# Antibody Fv variants against RidA

Target, the bacterial enamine deaminase RidA: MAATIERYCANGVYDPPGYSQAIRVNGAQTVLFLAGQVAYTQDGGTSHRGDFKGQAREVFRAIKALVEAQGGTLANVVKINTYLTDIRYRADLLPVREEFFGKKLPASTLVQVAALAQPDWLIEVEAIAVI

Starting Fv (chains numbered sequentially, with H: for heavy, L: for light and no prefix for the target): VH: EVQLVQSGAEVKKPGASVKVSCKASGYNFTSAGYHWVRQAPGQGLEWIGGIFHSLTRPYYRRKFQGRVTMTADTSTSTVYMELSSLRSEDTAVYYCAREDLSLSPYPAGMDYWGQGTLVTVSS VL: DVQVTQSPSSLSASVGDRVTITCRSSQSLQESDVYTDFSWYLHKPGKAPQLLIYDISNRASGVPDRFSGSGSGTDFTLTISSLQPEDFATYYCLQEYGVLATFGQGTKVEIK

Computed backbone of the complex, before any changes:
Amino acid sequence: MAATIERYCANGVYDPPGYSQAIRVNGAQTVLFLAGQVAYTQDGGTSHRGDFKGQAREVFRAIKALVEAQGGTLANVVKINTYLTDIRYRADLLPVREEFFGKKLPASTLVQVAALAQPDWLIEVEAIAVI
Amino acid sequence: EVQLVQSGAEVKKPGASVKVSCKASGYNFTSAGYHWVRQAPGQGLEWIGGIFHSLTRPYYRRKFQGRVTMTADTSTSTVYMELSSLRSEDTAVYYCAREDLSLSPYPAGMDYWGQGTLVTVSS
Amino acid sequence: DVQVTQSPSSLSASVGDRVTITCRSSQSLQESDVYTDFSWYLHKPGKAPQLLIYDISNRASGVPDRFSGSGSGTDFTLTISSLQPEDFATYYCLQEYGVLATFGQGTKVEIK
Repeated sequence: MAATIERYCANGVYDPPGYSQAIRVNGAQTVLFLAGQVAYTQDGGTSHRGDFKGQAREVFRAIKALVEAQGGTLANVVKINTYLTDIRYRADLLPVREEFFGKKLPASTLVQVAALAQPDWLIEVEAIAVI
Repeated sequence: EVQLVQSGAEVKKPGASVKVSCKASGYNFTSAGYHWVRQAPGQGLEWIGGIFHSLTRPYYRRKFQGRVTMTADTSTSTVYMELSSLRSEDTAVYYCAREDLSLSPYPAGMDYWGQGTLVTVSS
Repeated sequence: DVQVTQSPSSLSASVGDRVTITCRSSQSLQESDVYTDFSWYLHKPGKAPQLLIYDISNRASGVPDRFSGSGSGTDFTLTISSLQPEDFATYYCLQEYGVLATFGQGTKVEIK
């Protein structure tokens, strides 16, 4: 039996349009803990230097590939944590996120950090998926 | 029982606006998203737009951008579509449809539809 | 907006025939960064549309086993394995692309 994934919010809690406040999972058989993804080239360098949207797309492509390798889709992603080097990138991030997740929005944390592990990385996203 | 009940037929002149309502019952109104679809005489189905999560941000097909407004009223469990600057080619039956967004990981499709609202635009 | 081409526009068939309807998307499912999904709807005059297939291949509640969906990439099909008299209708695919959706042009199925 496949997992039941239910998005919900509570009375008295603001329900934002861009992500889910909470996700309840019943009957998960497999839980995937994805490391924070960054804009790697295939050889471990940085792709899309200085190009925030390009880096964001590479990050979500990597998350998509990792979930698909286990037979899931991005709809199976229930939680993301997003780390930006500049919070002003949020406006550029939101359309990219809509492209990848469509109407199947995960629970989300988005913050600015002082730096990522390499100075040219502008965004890192870690995720949890259930199948 | 899940129901979507739409407002009655409308006759409008070119240049006017129409606002169609769709009242939902029999389920948790905010657990679903809502689509608007039309069919002009002799034509196929055409997706106009929808309003999903939190029912505060609509998305419109580009053809309708600037002429359509979709809103929801959670206190009355009703969604609305308003189409302005009407033309004769906007004559169609307009449907609302729900999509259950509470169940994942797969999309549920538009599983329940309103009865349709005929909008006639004539001079 | 994504373009969806549905074929054929109409067909005539006898009860018991196998019927196949195809939709082609302008964007490949495998090569797209954007969320993409397909569904199929039936529409009879004077009635609201009815969901047949969601998420490419899942039958909606109450839909007979003779209806099946499949596809990948840009090409998606609805198959009716043995056409019945009540299957006279117009069939539409719907592609979701991000938060937007596009219907195919429709296929009118006429029973001979």

All structures and binding outcomes here were computed, not measured.

1. With tyrosine in place of H:Ser54 (CDR-H2) and aspartate in place of L:Glu96 (CDR-L3), the variant ranked far higher than the start and became the running best. The serine had hydrogen-bonded to the Asp15 backbone, whereas the tyrosine lay against Arg7 and Ser20 and paired its backbone with Tyr19. Neighbouring H:His53 gained hydrogen bonds to Asp15 and Gly18, though H:Arg57 lost its salt bridge to Glu98. L:Asp96 kept the bridge to Lys103. A better-seated CDR-H2 may explain the gain, but neither substitution was tested alone.

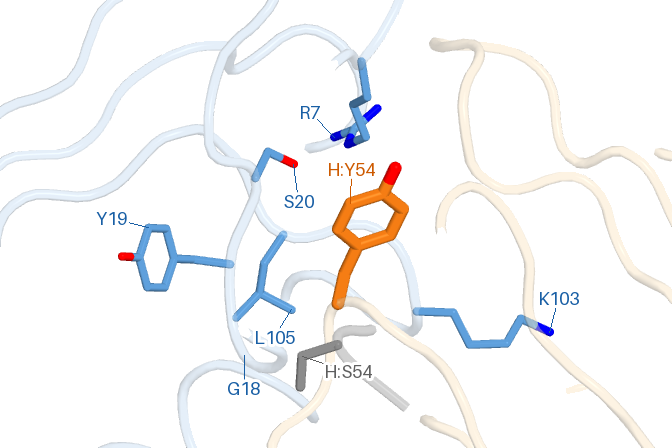
Tyrosine (orange) in place of H:Ser54 (gray), with target residues including Arg7, Tyr19 and Ser20 in blue and the old binder overlaid on the new pose. Here and below, any dashes link polar atoms that lie close in one sampled model; the text goes by what most predictions agree on, which may be fewer bonds.

2. Aspartate in place of H:Leu103 (CDR-H3) and glutamate in place of L:Asp96 left the ranking essentially unchanged, and the running best stayed. The leucine had rested on Glu6 and made a backbone hydrogen bond to Lys104, while the aspartate only grazed Ile5 and Glu6. Either acid at L:96 paired with Lys103. L:Ser32 gained a backbone bond to Lys64, possibly offsetting the losses.

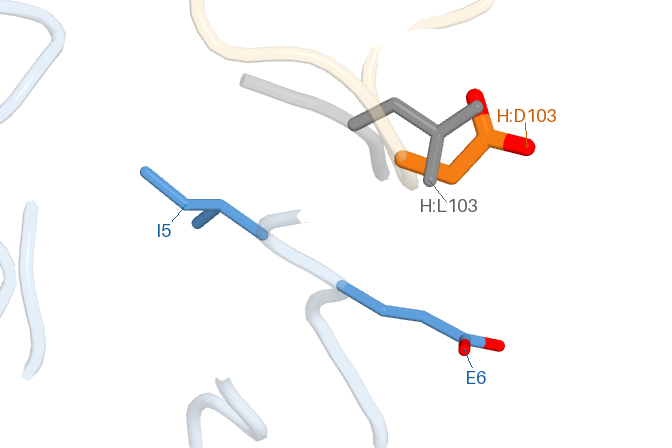
Aspartate in place of H:Leu103, with target Ile5 and Glu6.

3. Phenylalanine in place of H:His53 and glutamate in place of H:Ala108 (CDR-H3) weakened the modelled interaction. The histidine had hydrogen-bonded to Asp15 and the backbones of Pro16 and Gly18. Phenylalanine, whose ring lacks polar atoms, merely brushed Pro17, suggesting that this target loop needed a hydrogen-bonding partner. The alanine had lightly touched Lys104, and the glutamate found no lasting contact.

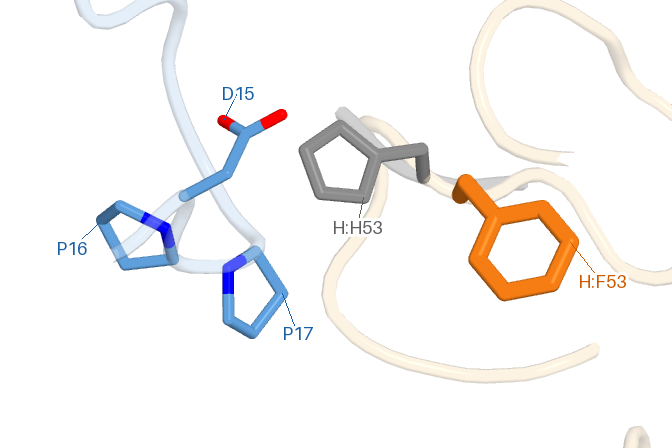
Phenylalanine in place of H:His53, with target Asp15, Pro16 and Pro17.

4. A variant with aspartate in place of H:Glu99 and isoleucine in place of H:Ser104, both in CDR-H3, ranked far lower. The glutamate had formed a salt bridge with Lys103, and the serine had hydrogen-bonded to Arg7 and the Ile5 backbone. The new complex could not be modelled reliably, so the acid's shorter reach and the missing hydroxyl were only possible causes.

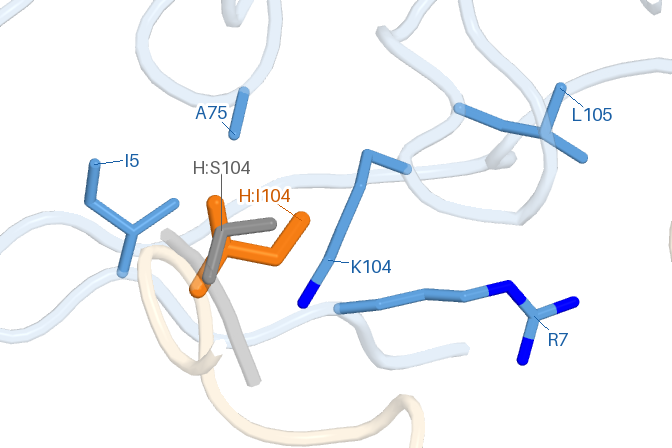
Isoleucine in place of H:Ser104, with target Ile5, Arg7 and Lys104.

5. Phenylalanine in place of H:His53, this time with serine in place of H:Tyr54, was predicted to destabilize the complex. The histidine's hydrogen bonds again disappeared. The serine bonded to the backbones of Gly18 and Lys103 but gave up the tyrosine's contacts with Arg7, Tyr19 and Ser20, probably leaving CDR-H2 less well anchored.

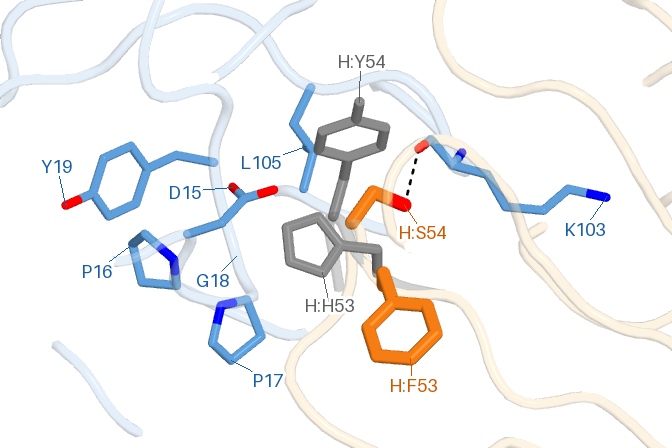
Phenylalanine in place of H:His53 and serine in place of H:Tyr54, with target Asp15 through Tyr19 and Lys103.

6. With isoleucine in place of H:Leu55 (CDR-H2) and asparagine in place of H:Ser102 (CDR-H3), the modelled interaction got weaker. The leucine had lain against Glu98 and Lys103 and paired its backbone with Gly18. Isoleucine held none of these contacts, perhaps because branching close to the backbone fitted poorly. The asparagine bonded to the Arg7 backbone, as the serine had, and added contacts with Glu6 and Lys104.

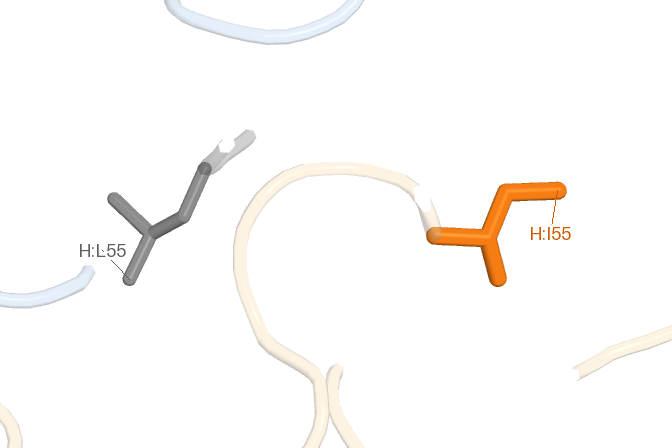
Isoleucine in place of H:Leu55, with the old binder overlaid on the new pose.

7. Isoleucine in place of H:Leu101 and lysine in place of H:Leu103, both in CDR-H3, ranked lower. H:Leu101 had packed against Lys103 and Lys104, whose long carbon stems offer nonpolar surface, but the isoleucine only skimmed Arg7. The new lysine scarcely reached Glu6 and lacked the backbone bond to Lys104. CDR-H2 also lost backbone bonds to Gly18 and Tyr19.

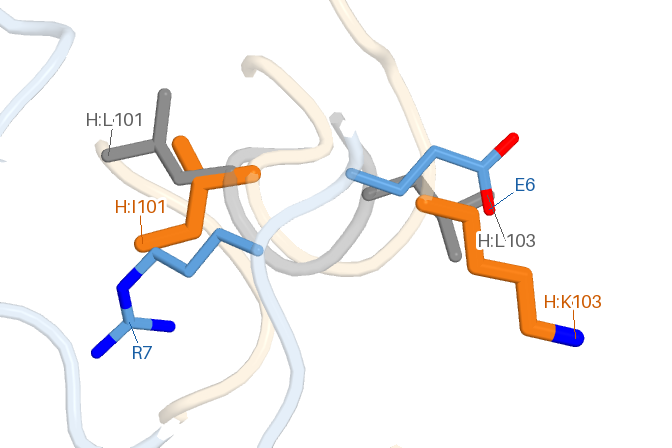
Isoleucine in place of H:Leu101 and lysine in place of H:Leu103, with target Glu6 and Arg7 and the old binder overlaid on the new pose.

8. Lysine in place of H:Leu103 was next paired with isoleucine in place of H:Pro105 (CDR-H3), and the predicted complex was less stable. The lysine again made only marginal contacts, and the isoleucine leaned on Ile5 where the proline had met Ala75. Removing proline's rigid ring or adding positive charge near Arg7 could each have contributed.

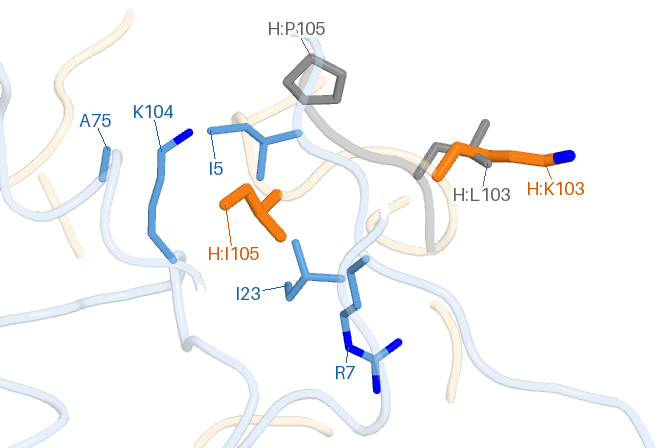
Lysine in place of H:Leu103 and isoleucine in place of H:Pro105, with target Ile5, Arg7 and Ala75 and the old binder overlaid on the new pose.

9. Asparagine in place of H:Pro105 and phenylalanine in place of L:Gly98 (CDR-L3) gave a weaker modelled interaction. The asparagine traded Ala75 for contact with Ile5 and a bond to the Ala3 backbone. The phenylalanine lay on the helical Glu98 and Glu99, where glycine had made little contact. These gains may have been outweighed in CDR-H2, where H:Tyr54 and H:Leu55 lost their backbone bonds to Tyr19 and Gly18.

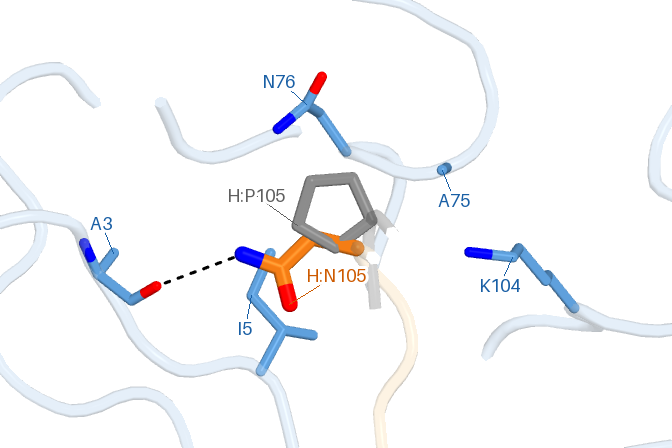
Asparagine in place of H:Pro105, with target Ala3, Ile5 and Ala75.

10. With leucine in place of H:Phe52 (CDR-H2) and phenylalanine in place of L:Val99 (CDR-L3), the variant ranked far below the running best. The original residues had packed against Lys103 and Gly102 respectively, neighbours in one target loop. No dependable binding geometry emerged, so there were no new contacts to explain the drop.

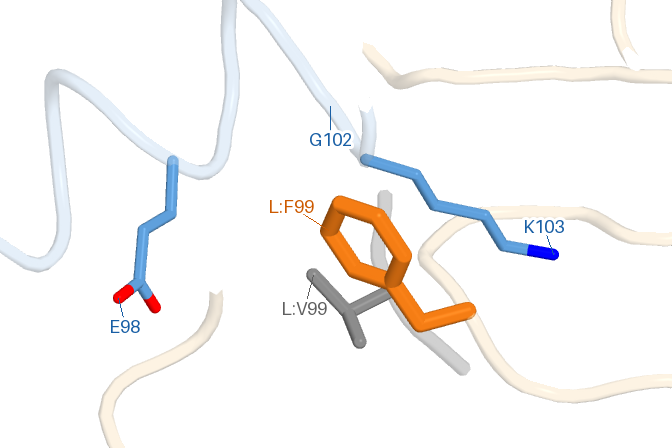
Phenylalanine in place of L:Val99, with target Glu98, Gly102 and Lys103.

11. Isoleucine in place of H:Ser104 and aspartate in place of L:Ser32 (CDR-L1) were predicted to destabilize the complex greatly. The isoleucine kept the backbone pairing with Ile5 and added packing, but could not replace the serine's hydrogen bond to Arg7. The aspartate lost a faint contact with Lys64. Together with variant 4, this suggested that isoleucine suited H:104 poorly, though it was never tested alone.

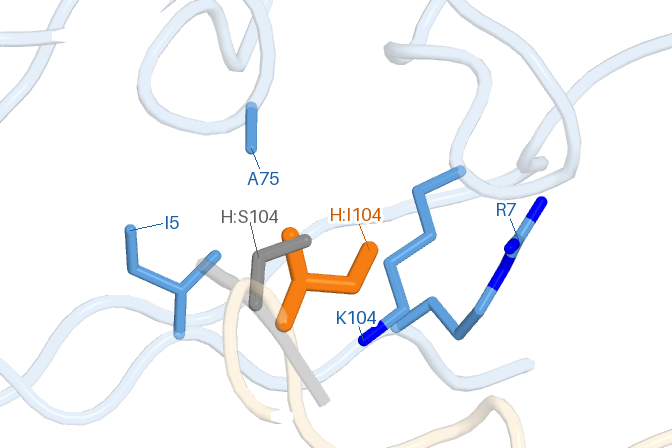
Isoleucine in place of H:Ser104, with target Ile5, Arg7, Ala75 and Lys104.

12. Aspartate in place of H:Ala108 and threonine in place of L:Ser32 strengthened the modelled interaction, and both were carried forward. The aspartate turned a glancing contact with Lys104 into a salt bridge, which the longer glutamate in variant 3 had not formed, so geometry probably mattered as well as charge. The threonine bonded to Lys64 through its backbone. H:Pro107 gained a backbone bond to Lys104 as H:Tyr106 lost one.

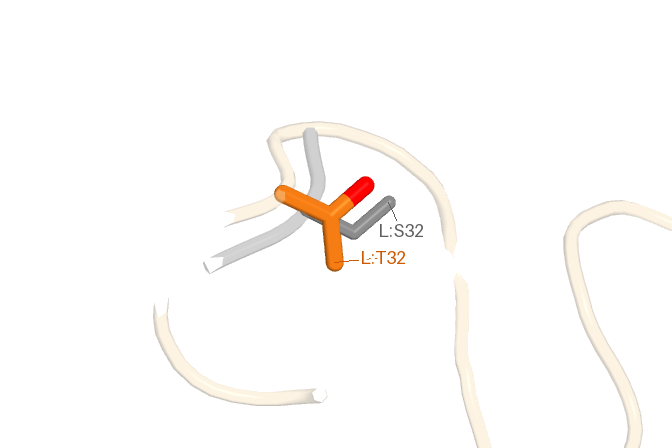
Threonine in place of L:Ser32.

13. With glycine in place of H:Thr56 (CDR-H2) and glutamate in place of L:Asp96, the variant ranked higher and became the running best. Glycine kept the backbone bond to Glu98 but shed the threonine's side-chain bond to it and its packing against Gly18 and Leu94. The salt bridge from L:96 to Lys103 persisted. The contacts did not explain the gain, although glycine's flexibility may have eased strain in the loop.

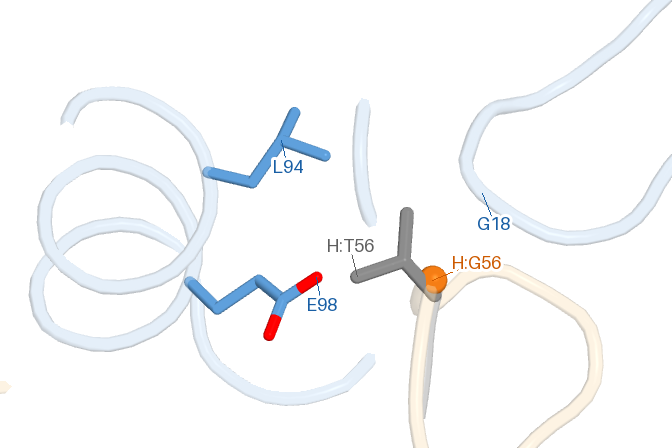
Glycine in place of H:Thr56, with target Gly18, Leu94 and Glu98.

14. Threonine in place of H:Ser104 and glutamine in place of L:Gly98 made the modelled interaction weaker. The threonine preserved the serine's bonds to Ile5 and Arg7 and also touched Ala75, while the glutamine met Glu99 more fully than glycine had. No lost contact accounted for the result, but both positions may favor small residues.

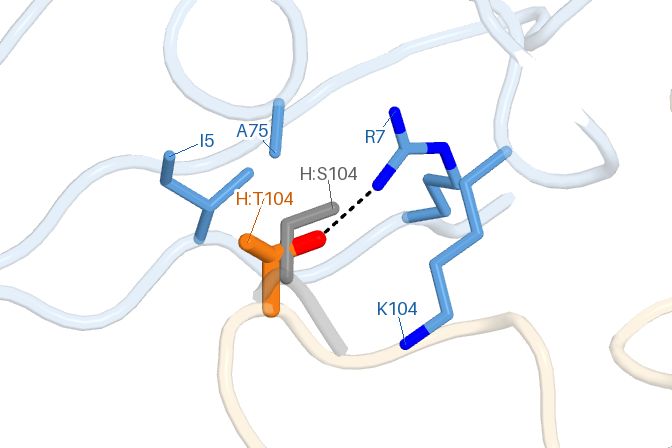
Threonine in place of H:Ser104, with target Ile5, Arg7 and Ala75.

15. Tryptophan in place of H:Phe52 and glutamine in place of H:Gly56 ranked far lower. The tryptophan still lay against Lys103, and the glutamine kept the backbone bond to Glu98 while reaching Leu94. These contacts left so large a drop unexplained, though the added bulk may have strained CDR-H2.

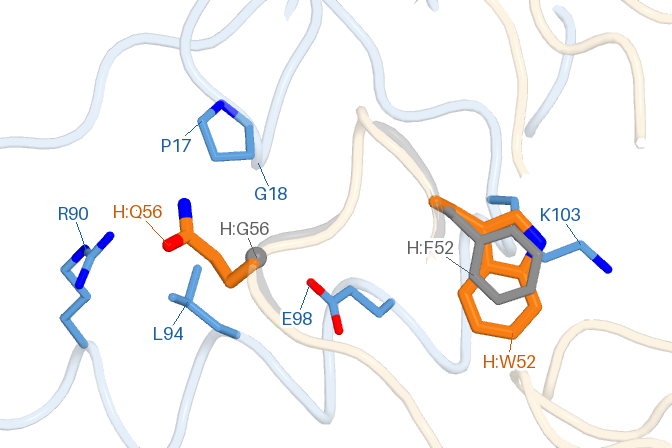
Tryptophan in place of H:Phe52 and glutamine in place of H:Gly56, with target Leu94, Glu98 and Lys103.

The best design overall was variant 13: VH: EVQLVQSGAEVKKPGASVKVSCKASGYNFTSAGYHWVRQAPGQGLEWIGGIFHYLGRPYYRRKFQGRVTMTADTSTSTVYMELSSLRSEDTAVYYCAREDLSLSPYPDGMDYWGQGTLVTVSS VL: DVQVTQSPSSLSASVGDRVTITCRSSQSLQETDVYTDFSWYLHKPGKAPQLLIYDISNRASGVPDRFSGSGSGTDFTLTISSLQPEDFATYYCLQEYGVLATFGQGTKVEIK

It ranked far higher than the start, with moderate confidence in its predicted interface. It differed from the start by H:Tyr54, H:Gly56, H:Asp108 and L:Thr32, since L:96 had returned to glutamate.

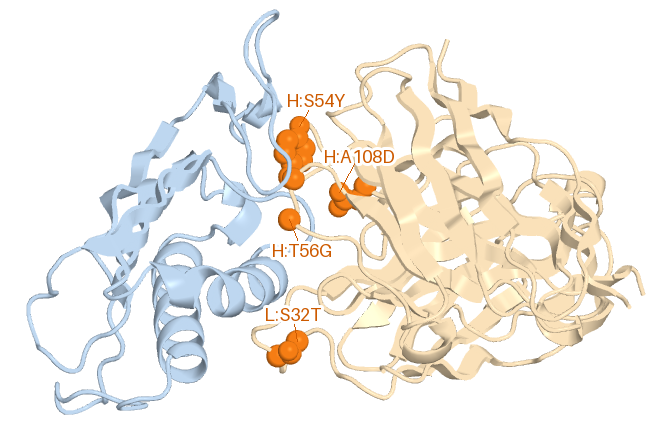
The final complex, with the target in pale blue, the binder in pale orange and the side chains that differ from the start as orange spheres.

The predictions favored a binder that surrounded the target's Lys103 and Lys104 with acids for their charges and nonpolar side chains for their stems. H:Glu99 and an acid at L:96 paired with Lys103, H:Asp108 paired with Lys104, and H:Phe52, H:Leu55 and H:Leu101 supplied the packing. Along the loop from Asp15 to Ser20, they favored a hydrogen-bonding histidine at H:53 and tyrosine at H:54, with glycine at H:56 beside Glu98. The strand from Ile5 to Arg7 was best met by backbone pairing from H:Ser102 and H:Ser104, with the latter's hydroxyl on Arg7. H:Arg57, H:Tyr59 and CDR-L1 held the helical residues around Glu98 and Lys64.

Because substitutions came in pairs, the cautions are inferences. The predictions disfavored variants with phenylalanine at H:53, isoleucine at H:55 or H:101, lysine at H:103, larger residues at H:104 or L:98, or replacements for H:Phe52 or H:Pro105. Extra local packing often failed to raise the ranking, and many lower-ranked variants had lost backbone bonds between CDR-H2 and the target's Gly18 and Tyr19.